# A minibinder against a bacterial Fic family protein

A shape built largely from hydrocarbon offers a binder few directional bonds by which to fix its position. That was the problem at this site on a bacterial Fic family protein, where nonpolar helix and strand surfaces lay beside a loop and a few basic side chains. The designs were helical minibinders of 94 residues. All structures and outcomes here are predictions from a structural model, plausible but untested by experiment.

Target sequence: MNDQPWSHLITLNSVVDMHRESIARFGGDPFPEPVPGCVESSLGAAWNAELYAAKPGSVPGLCFAGCLLFYLIRNHCFVDGNKRAAWAASMEVLRTLGLTVHASDHEAEEFCLDVITGRASVHTGIDVCLWLAPRLLGLPDRR

Starting binder sequence: KPELAKKIVRIFLTLASIFNNQPNAREILTGILDKMKEILEEVLEELEIPDDTPEEVEEIKAALEVVEELKEVVNSAGDDPEKIIEGLKEILEN

This is the structural model for those sequences.
């Protein structure tokens, strides 16, 4: 069992399980992660970005959540369902931090496509953090 | 003091710290605050239709007030990003 510095927010197994559940619910190739070490490398890269961004008074893990979404999409660790797994993993990190994203499924899908293409100025994991931040309001659940 | 308002300040402090000393920081930060205001106003309109959620309405209104305070901090800092960080920390501590 790996005990990584980010394990209090999310684990490798949690990301793989979220991917598997997403494929089961919404379709796609059911095979597990095809690239050994890819998810772990994405977690490590996102954590390095968190360490660079960390300052007293900031929200610990916020940069990690955004950069994790970015790297899981861009690194293509799975045969299918990369956007869905990346979104689920980022949302799990945010949930553990007590933060909730105010975005529809359509907005989330459109944004993940922008991450793939680099459109809307999404060129780095920090750009993902900029998109998430105004939406992290923890607003009452009306639906 | 309300939880949502404190979350907004902490999130904004994180972003301001990332963009400290960047030449376009004021434009980026102002854009984020405008988007936060837009989302908060959208939610407030939805809550006011069902007229039985007064605590949630007051929390959103307090958050909108904090967003306006944050905009004043950004505007008052001019080209001095350290004033942004100092102002944010004062809001968070109060």
């Amino acid at each position: 069992m790996n005990d990584q510095p980010w394990s209090h927010l999310i684990t490798l197994n949690s990301v793989v399980d979220m991917h598997r559940e997403s494929i089961a619910r919404f379709g796609g190739d059911p095979f597990p992660e095809p690239v050994p070490g890819c998810v772990e490398s994405s977690l490590g890269a996102a954590w390095n970005a968190e360490l660079y961004a960390a300052k007293p008074g900031s929200v610990p893990g916020l940069c990690f959540a955004g950069c994790l979404l970015f790297y899981l999409i861009r690194n293509h660790c799975f045969v299918d369902g990369n956007k869905r797994a990346a979104w689920a993993a980022s949302m799990e990190v945010l949930r553990t931090l007590g933060l909730t994203v105010h975005a529809s499924d359509h907005e989330a899908e459109e944004f993940c496509l922008d991450v793939i293409t680099g459109r809307a100025s999404v060129h780095t994991g920090i750009d993902v953090c900029l998109w998430l931040a105004p939406r992290l309001l923890g607003l009452p659940d009306r639906r | 003091k309300p939880e949502l308002a404190k979350k907004i300040v902490r999130i904004f402090l994180t972003l301001a710290s990332i963009f400290n000393n960047q030449p376009n920081a004021r434009e980026i930060l102002t854009g984020i605050l405008d988007k936060m205001k837009e989302i908060l106003e959208e939610v407030l309109e939805e809550l006011e239709i069902p007229d039985d959620t007064p605590e949630e309405v007051e929390e959103i209104k307090a958050a909108l007030e904090v967003v306006e305070e944050l905009k004043e901090v950004v505007n008052s800092a001019g080209d001095d990003p350290e004033k942004i960080i100092e102002g944010l920390k004062e809001i968070l501590e109060n």

The binder's first helix ran along the target loop from K55 to V59 and over a nonpolar patch that included target L62, I126, L130 and A133. Its second helix covered target L130, P134 and H102, and its third reached target P140 and R142. Each candidate made paired substitutions in the baseline, the best binder up to that point.

Candidate 1. R10E and E56D were applied to the starting binder, in which R10 grazed target G57, S58 and V59, while E56 rested against target P140 and formed a salt bridge with R142. Predicted affinity was lower, and the baseline was kept. E10 remained at the fringe of the loop, but D56 lost its hold on the target. Aspartate may have been too short to reach, although the charge reversal at position 10 could also have contributed.

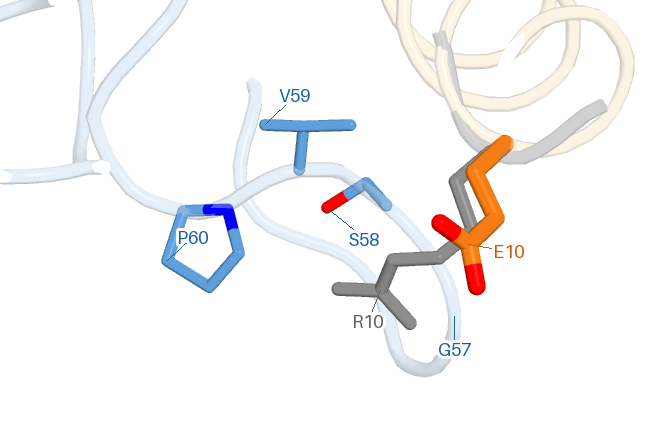
R10E beside target G57, S58, V59 and P60, with the old side chain gray, the new one orange and target residues blue. Here and below, any dashes link polar atoms that lie close in one sampled model; the text follows the consensus of the predictions, so the two can differ.

Candidate 2. S17N altered a first-helix residue lying against target K55, and E56R reversed the charge of the salt-bridge partner of target R142. The pair was predicted to boost binding and became the baseline. N17 kept the K55 contact and added a hydrogen bond to target S58. R56 lay along target L139 and hydrogen-bonded to the backbone of P140. Either longer side chain may have helped through its added reach, and the salt bridge was evidently dispensable.

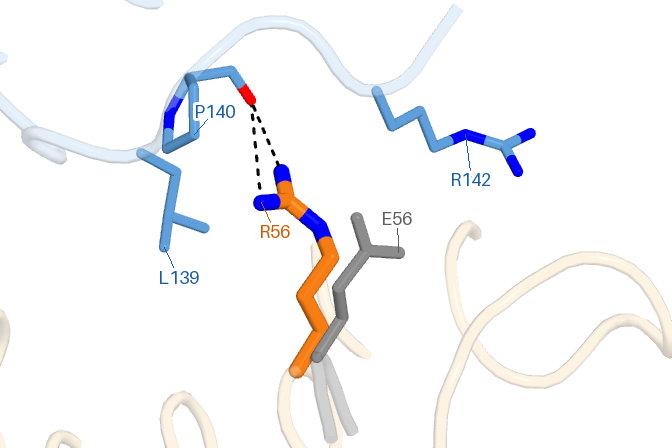
E56R with target L139, P140 and R142.

Candidate 3. D52P and E59R replaced a binder loop residue with no lasting target contact and a third-helix residue that only brushed target L139. Predicted affinity was essentially unchanged, and neither was adopted. P52 stayed clear of the target and R59 remained marginal, so both probably lay too far out to matter.

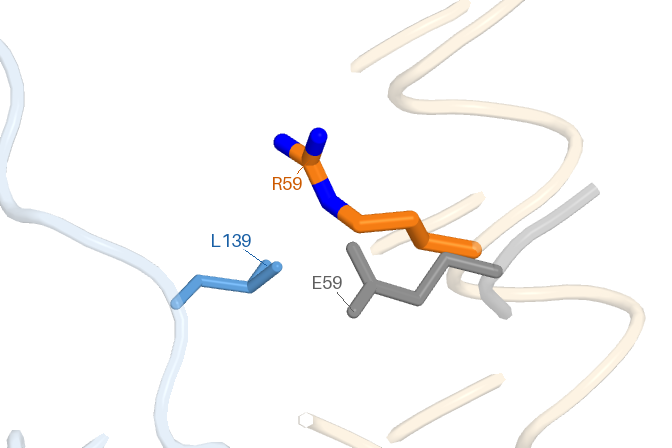
E59R near target L139.

Candidate 4. E3P and K7L changed the start of the first helix, where E3 had no regular partner and K7 hydrogen-bonded to the backbone of target G98. Predicted affinity was higher, and both were carried forward. P3 stayed off the target, while L7 settled against target L99 and L137. Binder R10 gained hydrogen bonds to the backbone of target G57 and S58, though binder I39 lost L137. Leucine plausibly suited this nonpolar spot better than lysine, but proline may also have helped by ordering the helix's first turn.

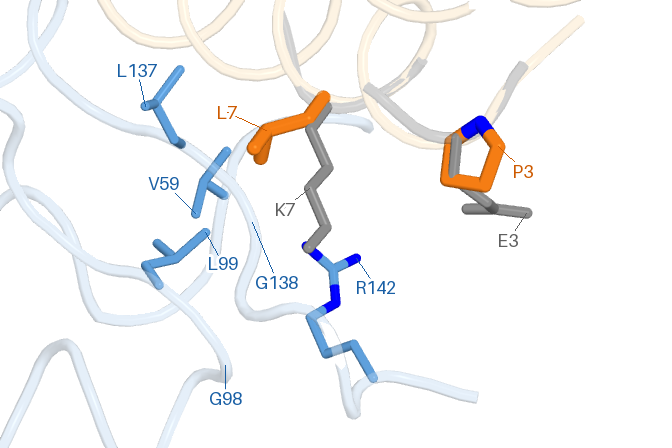
K7L and E3P with target V59, G98, L99, L137, G138 and R142.

Candidate 5. I18P and F19Y fell at the far end of that helix. I18 had contacted target A53 and I126, and F19 had covered I126 and L130. Predicted affinity fell sharply, and the pair was discarded. The binder shifted on the target: P18 kept only I126, Y19 added a hydrogen bond to target D127, and contacts were gained and lost elsewhere, including that of binder L15 with target A133. Proline, which lacks a backbone NH, may have distorted the helix, but the tyrosine could not be excluded as a cause.

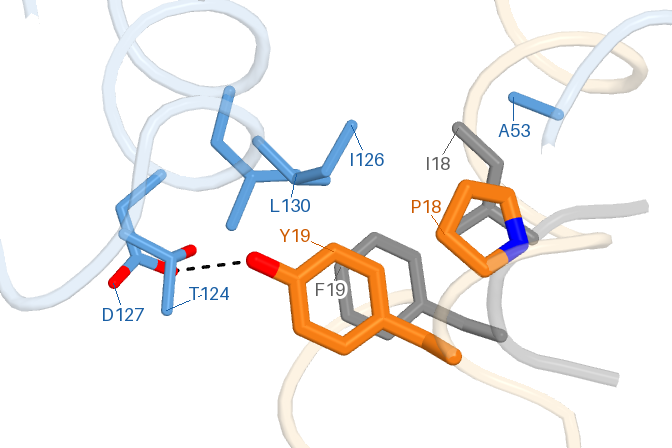
F19Y and I18P with target A53, T124, I126, D127 and L130.

Candidate 6. T14I and I32V came next. T14 had nestled against target S58 and L62 and hydrogen-bonded to the backbone of V59, while second-helix I32 spanned target L130 and P134. Together they were predicted to diminish binding, so the baseline stood. I14 touched the same target residues but had no hydroxyl for the bond, and the shorter V32 lost L130. Amid other rearrangements, the likely costs were an unpartnered backbone group and thinner nonpolar coverage.

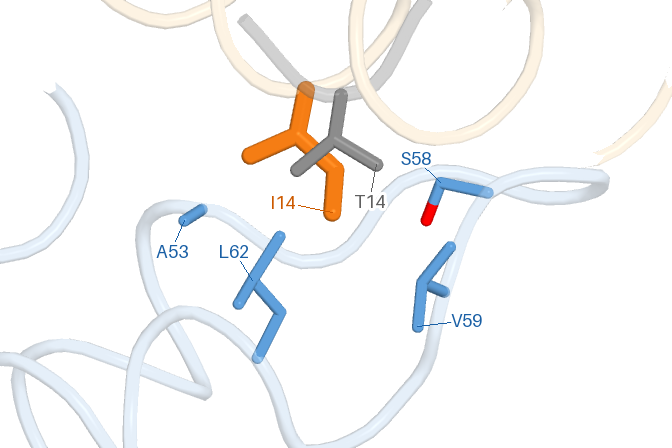
T14I with target A53, S58, V59 and L62.

Candidate 7. L15F and E42D replaced a first-helix leucine seated on target L130 and A133 and a second-helix glutamate hydrogen-bonded to target H102. The candidate had lower predicted affinity and was set aside. F15 extended its contacts to target L62 and C129, whereas D42 no longer engaged the target. Target L137 exchanged binder L7 for I39 and L40. The ring may have crowded the interface, or the lost bond may have outweighed its wider coverage.

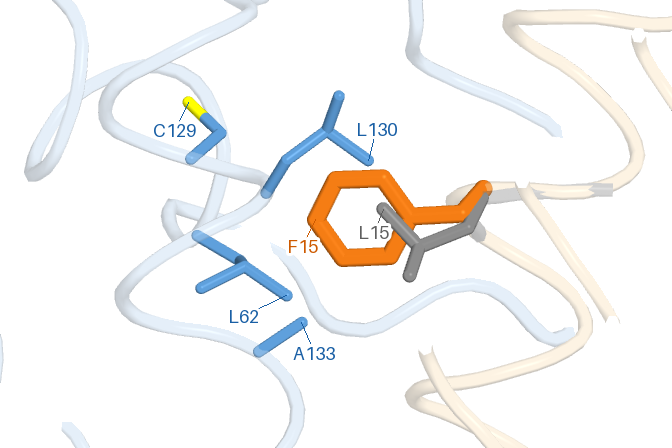
L15F with target L62, C129, L130 and A133.

Candidate 8. F19I and K89H exchanged the aromatic residue over target I126 and L130 and a fourth-helix lysine that had no persistent contact. These substitutions were predicted to boost binding and entered the baseline. I19 merely skimmed its former partners, but H89 lay against target P56, and binder I18 gained target C63. Removing the bulky ring may have let the helix seat more closely, while histidine offered proline a flat face. Their separate contributions were unresolved.

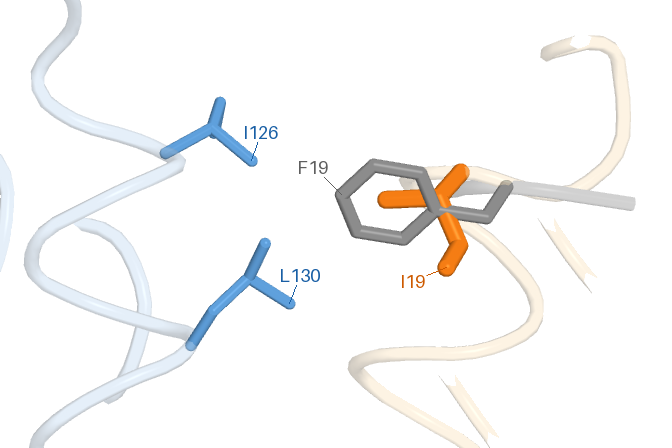
F19I with target I126 and L130.

Candidate 9. L15E and E42S again altered the binder residues that met target L130 and A133, and target H102, respectively. Predicted affinity was lower, and the baseline was retained. E15 lay against target C129, L130 and A133, S42 disengaged, and binder I19 moved onto L130. Stripping water from a carboxylate without supplying a polar partner is costly, which probably counted against E15, perhaps along with the missing H102 bond.

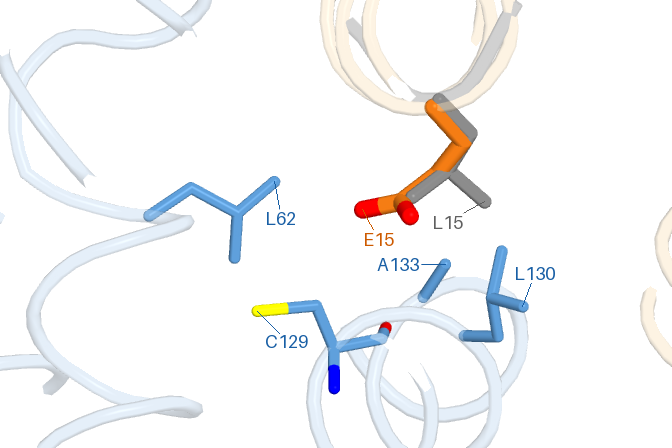
L15E with target L62, C129, L130 and A133.

Candidate 10. L15P and E42D revisited the leucine on target L130 and A133 and the glutamate bonded to H102. Predicted binding held about level, and the baseline did not change. P15 kept only A133, and D42 hovered near H102. Binder H89 gained a hydrogen bond to the backbone of target P56, while binder R10, I18 and I28 each gave up nonpolar contact. The contacts did not readily explain this tolerance, especially of a helical proline, but the bond from E42 appeared nonessential.

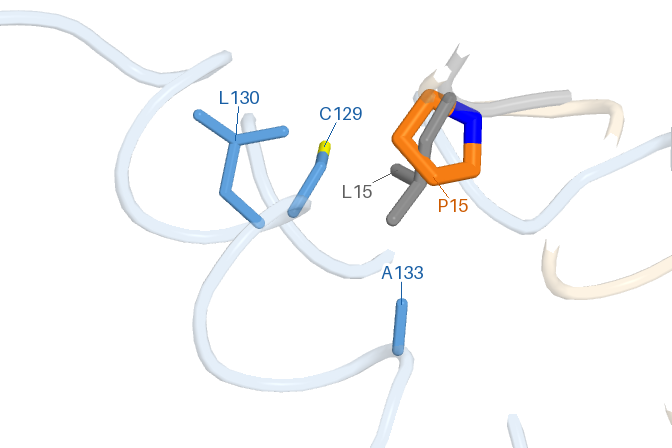
L15P with target C129, L130 and A133.

Candidate 11. L15E was combined with I39M. L15 had covered target L130 and A133, and second-helix I39 had rested on target H102 and R135. The pair was predicted to diminish binding greatly and was dropped. E15 again faced target C129, L130 and A133. M39 added target P134, but binder I32 lost that residue and E42 lost its bond to H102. A poorly solvated charge was again a likely burden, possibly compounded by methionine disturbing its neighbors.

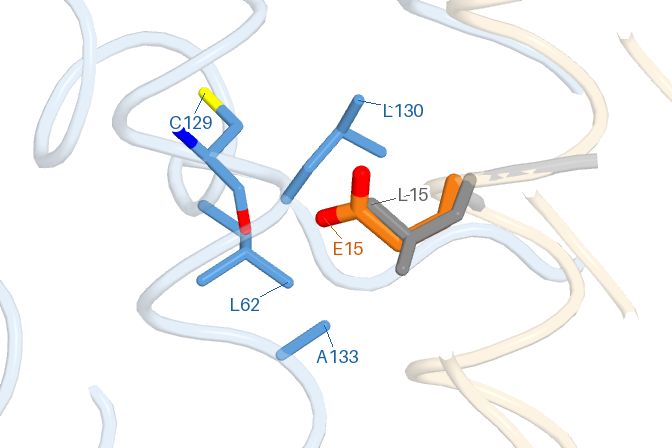
L15E with target L62, C129, L130 and A133.

Candidate 12. L7F and I18K changed both ends of the first helix, where L7 touched target L99 and I18 sat among target A53, C63 and I126. Predicted affinity was much lower, leaving the baseline in place. F7 added target V59, and K18 kept the isoleucine's neighbors. Since no contact was lost, the likelier problem was an ammonium group in nonpolar surroundings, although the larger ring at position 7 may have shared the blame.

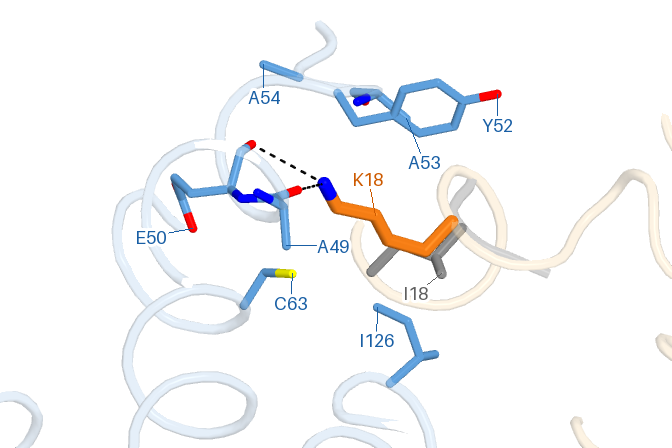
I18K with target A49, E50, Y52, A53, A54, C63 and I126.

Candidate 13. L7W and M36I replaced the leucine on target L99 and a second-helix methionine on target P134. Binding was predicted to diminish, and neither was kept. W7 spread over target V59, L99 and G138, and I36 retained P134. However, binder R10 lost its bond to target G57, and binder V43 left H102. The indole may have nudged the binder out of position, though an effect of the branched I36 remained possible.

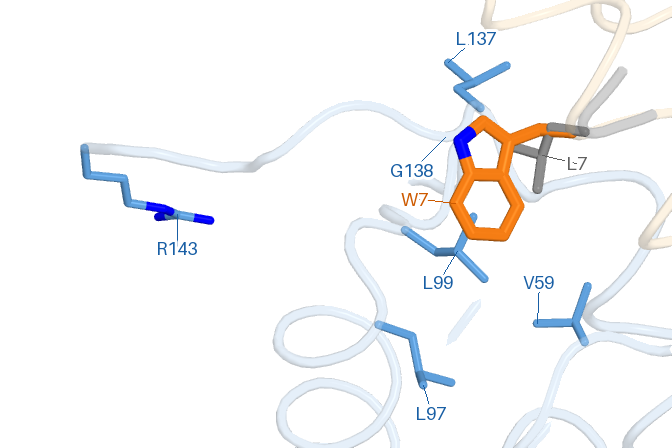
L7W with target V59, L97, L99, L137, G138 and R143.

Candidate 14. I39V and E46K altered second-helix residues, the first lying on target H102 and R135 and the second at the fringe of H102. Predicted affinity was comparable, and the baseline stayed. V39 preserved both contacts and K46 remained peripheral, although binder I18 lost target C63. A smaller branched side chain apparently sufficed at position 39.

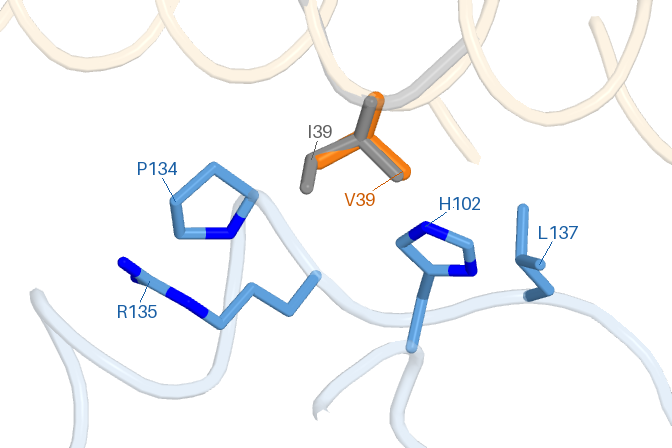
I39V with target H102, P134, R135 and L137.

Candidate 15. L7A and I28V shortened the binder residues touching target L99 and L130, respectively. There was little change in predicted affinity, and the pair was not taken up. A7 fell out of contact, V28 still reached L130, and binder I11 gained target L62. The leucine's contact thus seemed expendable, suggesting that any benefit of K7L had come partly from removing lysine.

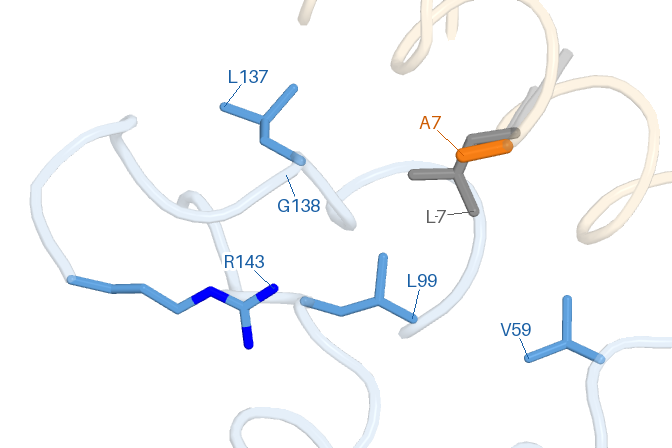
L7A with target V59, L99, L137, G138 and R143.

Candidate 16. N17D and V43I modified the asparagine against target K55 and a second-helix valine against target H102. They were predicted to diminish binding and were left out. D17 stayed beside K55 without forming a salt bridge, and I43 left H102 for target L137 and L139. Binder R56 came near the like charge of target R142, and binder I18 lost target C63. That repulsion, or an uncompensated charge on D17, may have accounted for the decline.

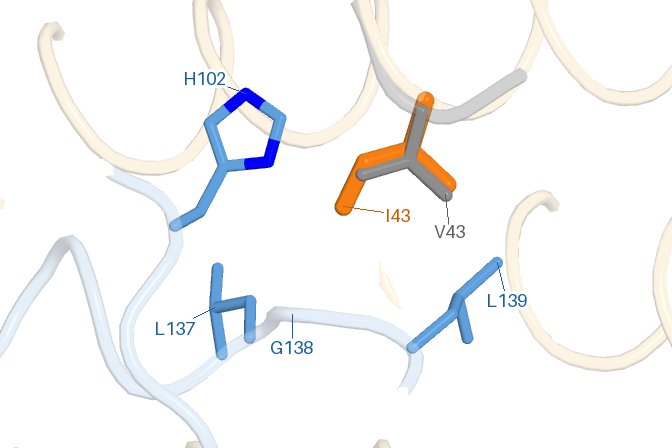
V43I with target H102, L137, G138 and L139.

Candidate 17. I11R and I39V replaced a first-helix isoleucine seated on target A133 and L136 and the isoleucine on target H102 and R135. Predicted affinity was far lower, and the baseline was kept. R11 hydrogen-bonded to the backbone of A133 and L136 and still touched L136. V39 kept its partners, and binder I18 lost target C63. Because I39V had been tolerated in candidate 14, arginine was the probable cause: its new bonds seemingly could not repay the cost of burying a charge.

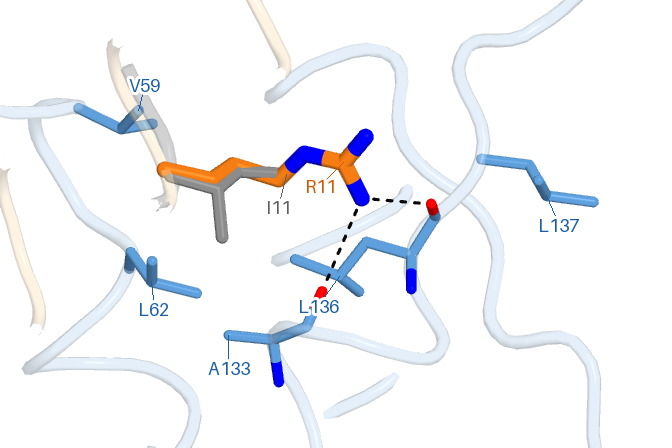
I11R with target V59, L62, A133, L136 and L137.

The best design was candidate 8, which carried E3P, K7L, S17N, F19I, E56R and K89H. Its predicted affinity was far higher than that of the starting binder, and its interface was modelled with confidence.

Final binder sequence: KPPLAKLIVRIFLTLANIINNQPNAREILTGILDKMKEILEEVLEELEIPDDTPERVEEIKAALEVVEELKEVVNSAGDDPEKIIEGLHEILEN

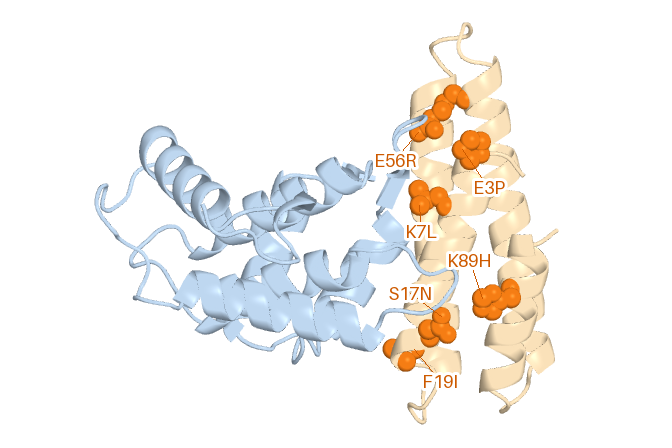
The final complex, with the target pale blue, the binder pale orange and side chains that differ from the start as orange spheres.

The predictions favored a nonpolar core with hydrogen bonds along its edge, though paired substitutions left most individual effects uncertain. On the binder's first helix, they favored aliphatic side chains at position 11, against target A133 and L136, at 15, against L130 and A133, and at 18, against A53, C63 and I126. Along the target loop, they favored R10 and the hydroxyl of T14 as backbone partners, with neutral N17 and the flat ring of H89 nearby.

On the second helix, I28, I32, M36, I39 and V43 covered target L130, P134, R135 and H102, with valine tolerated at 28 and 39. Position 7 accepted leucine or alanine, position 19 needed no aromatic ring, and position 56 needed no salt bridge. The predictions argued most strongly against charges at binder positions 11, 15 and 18, and more tentatively against proline at 18 and large aromatic rings at 7 and 15.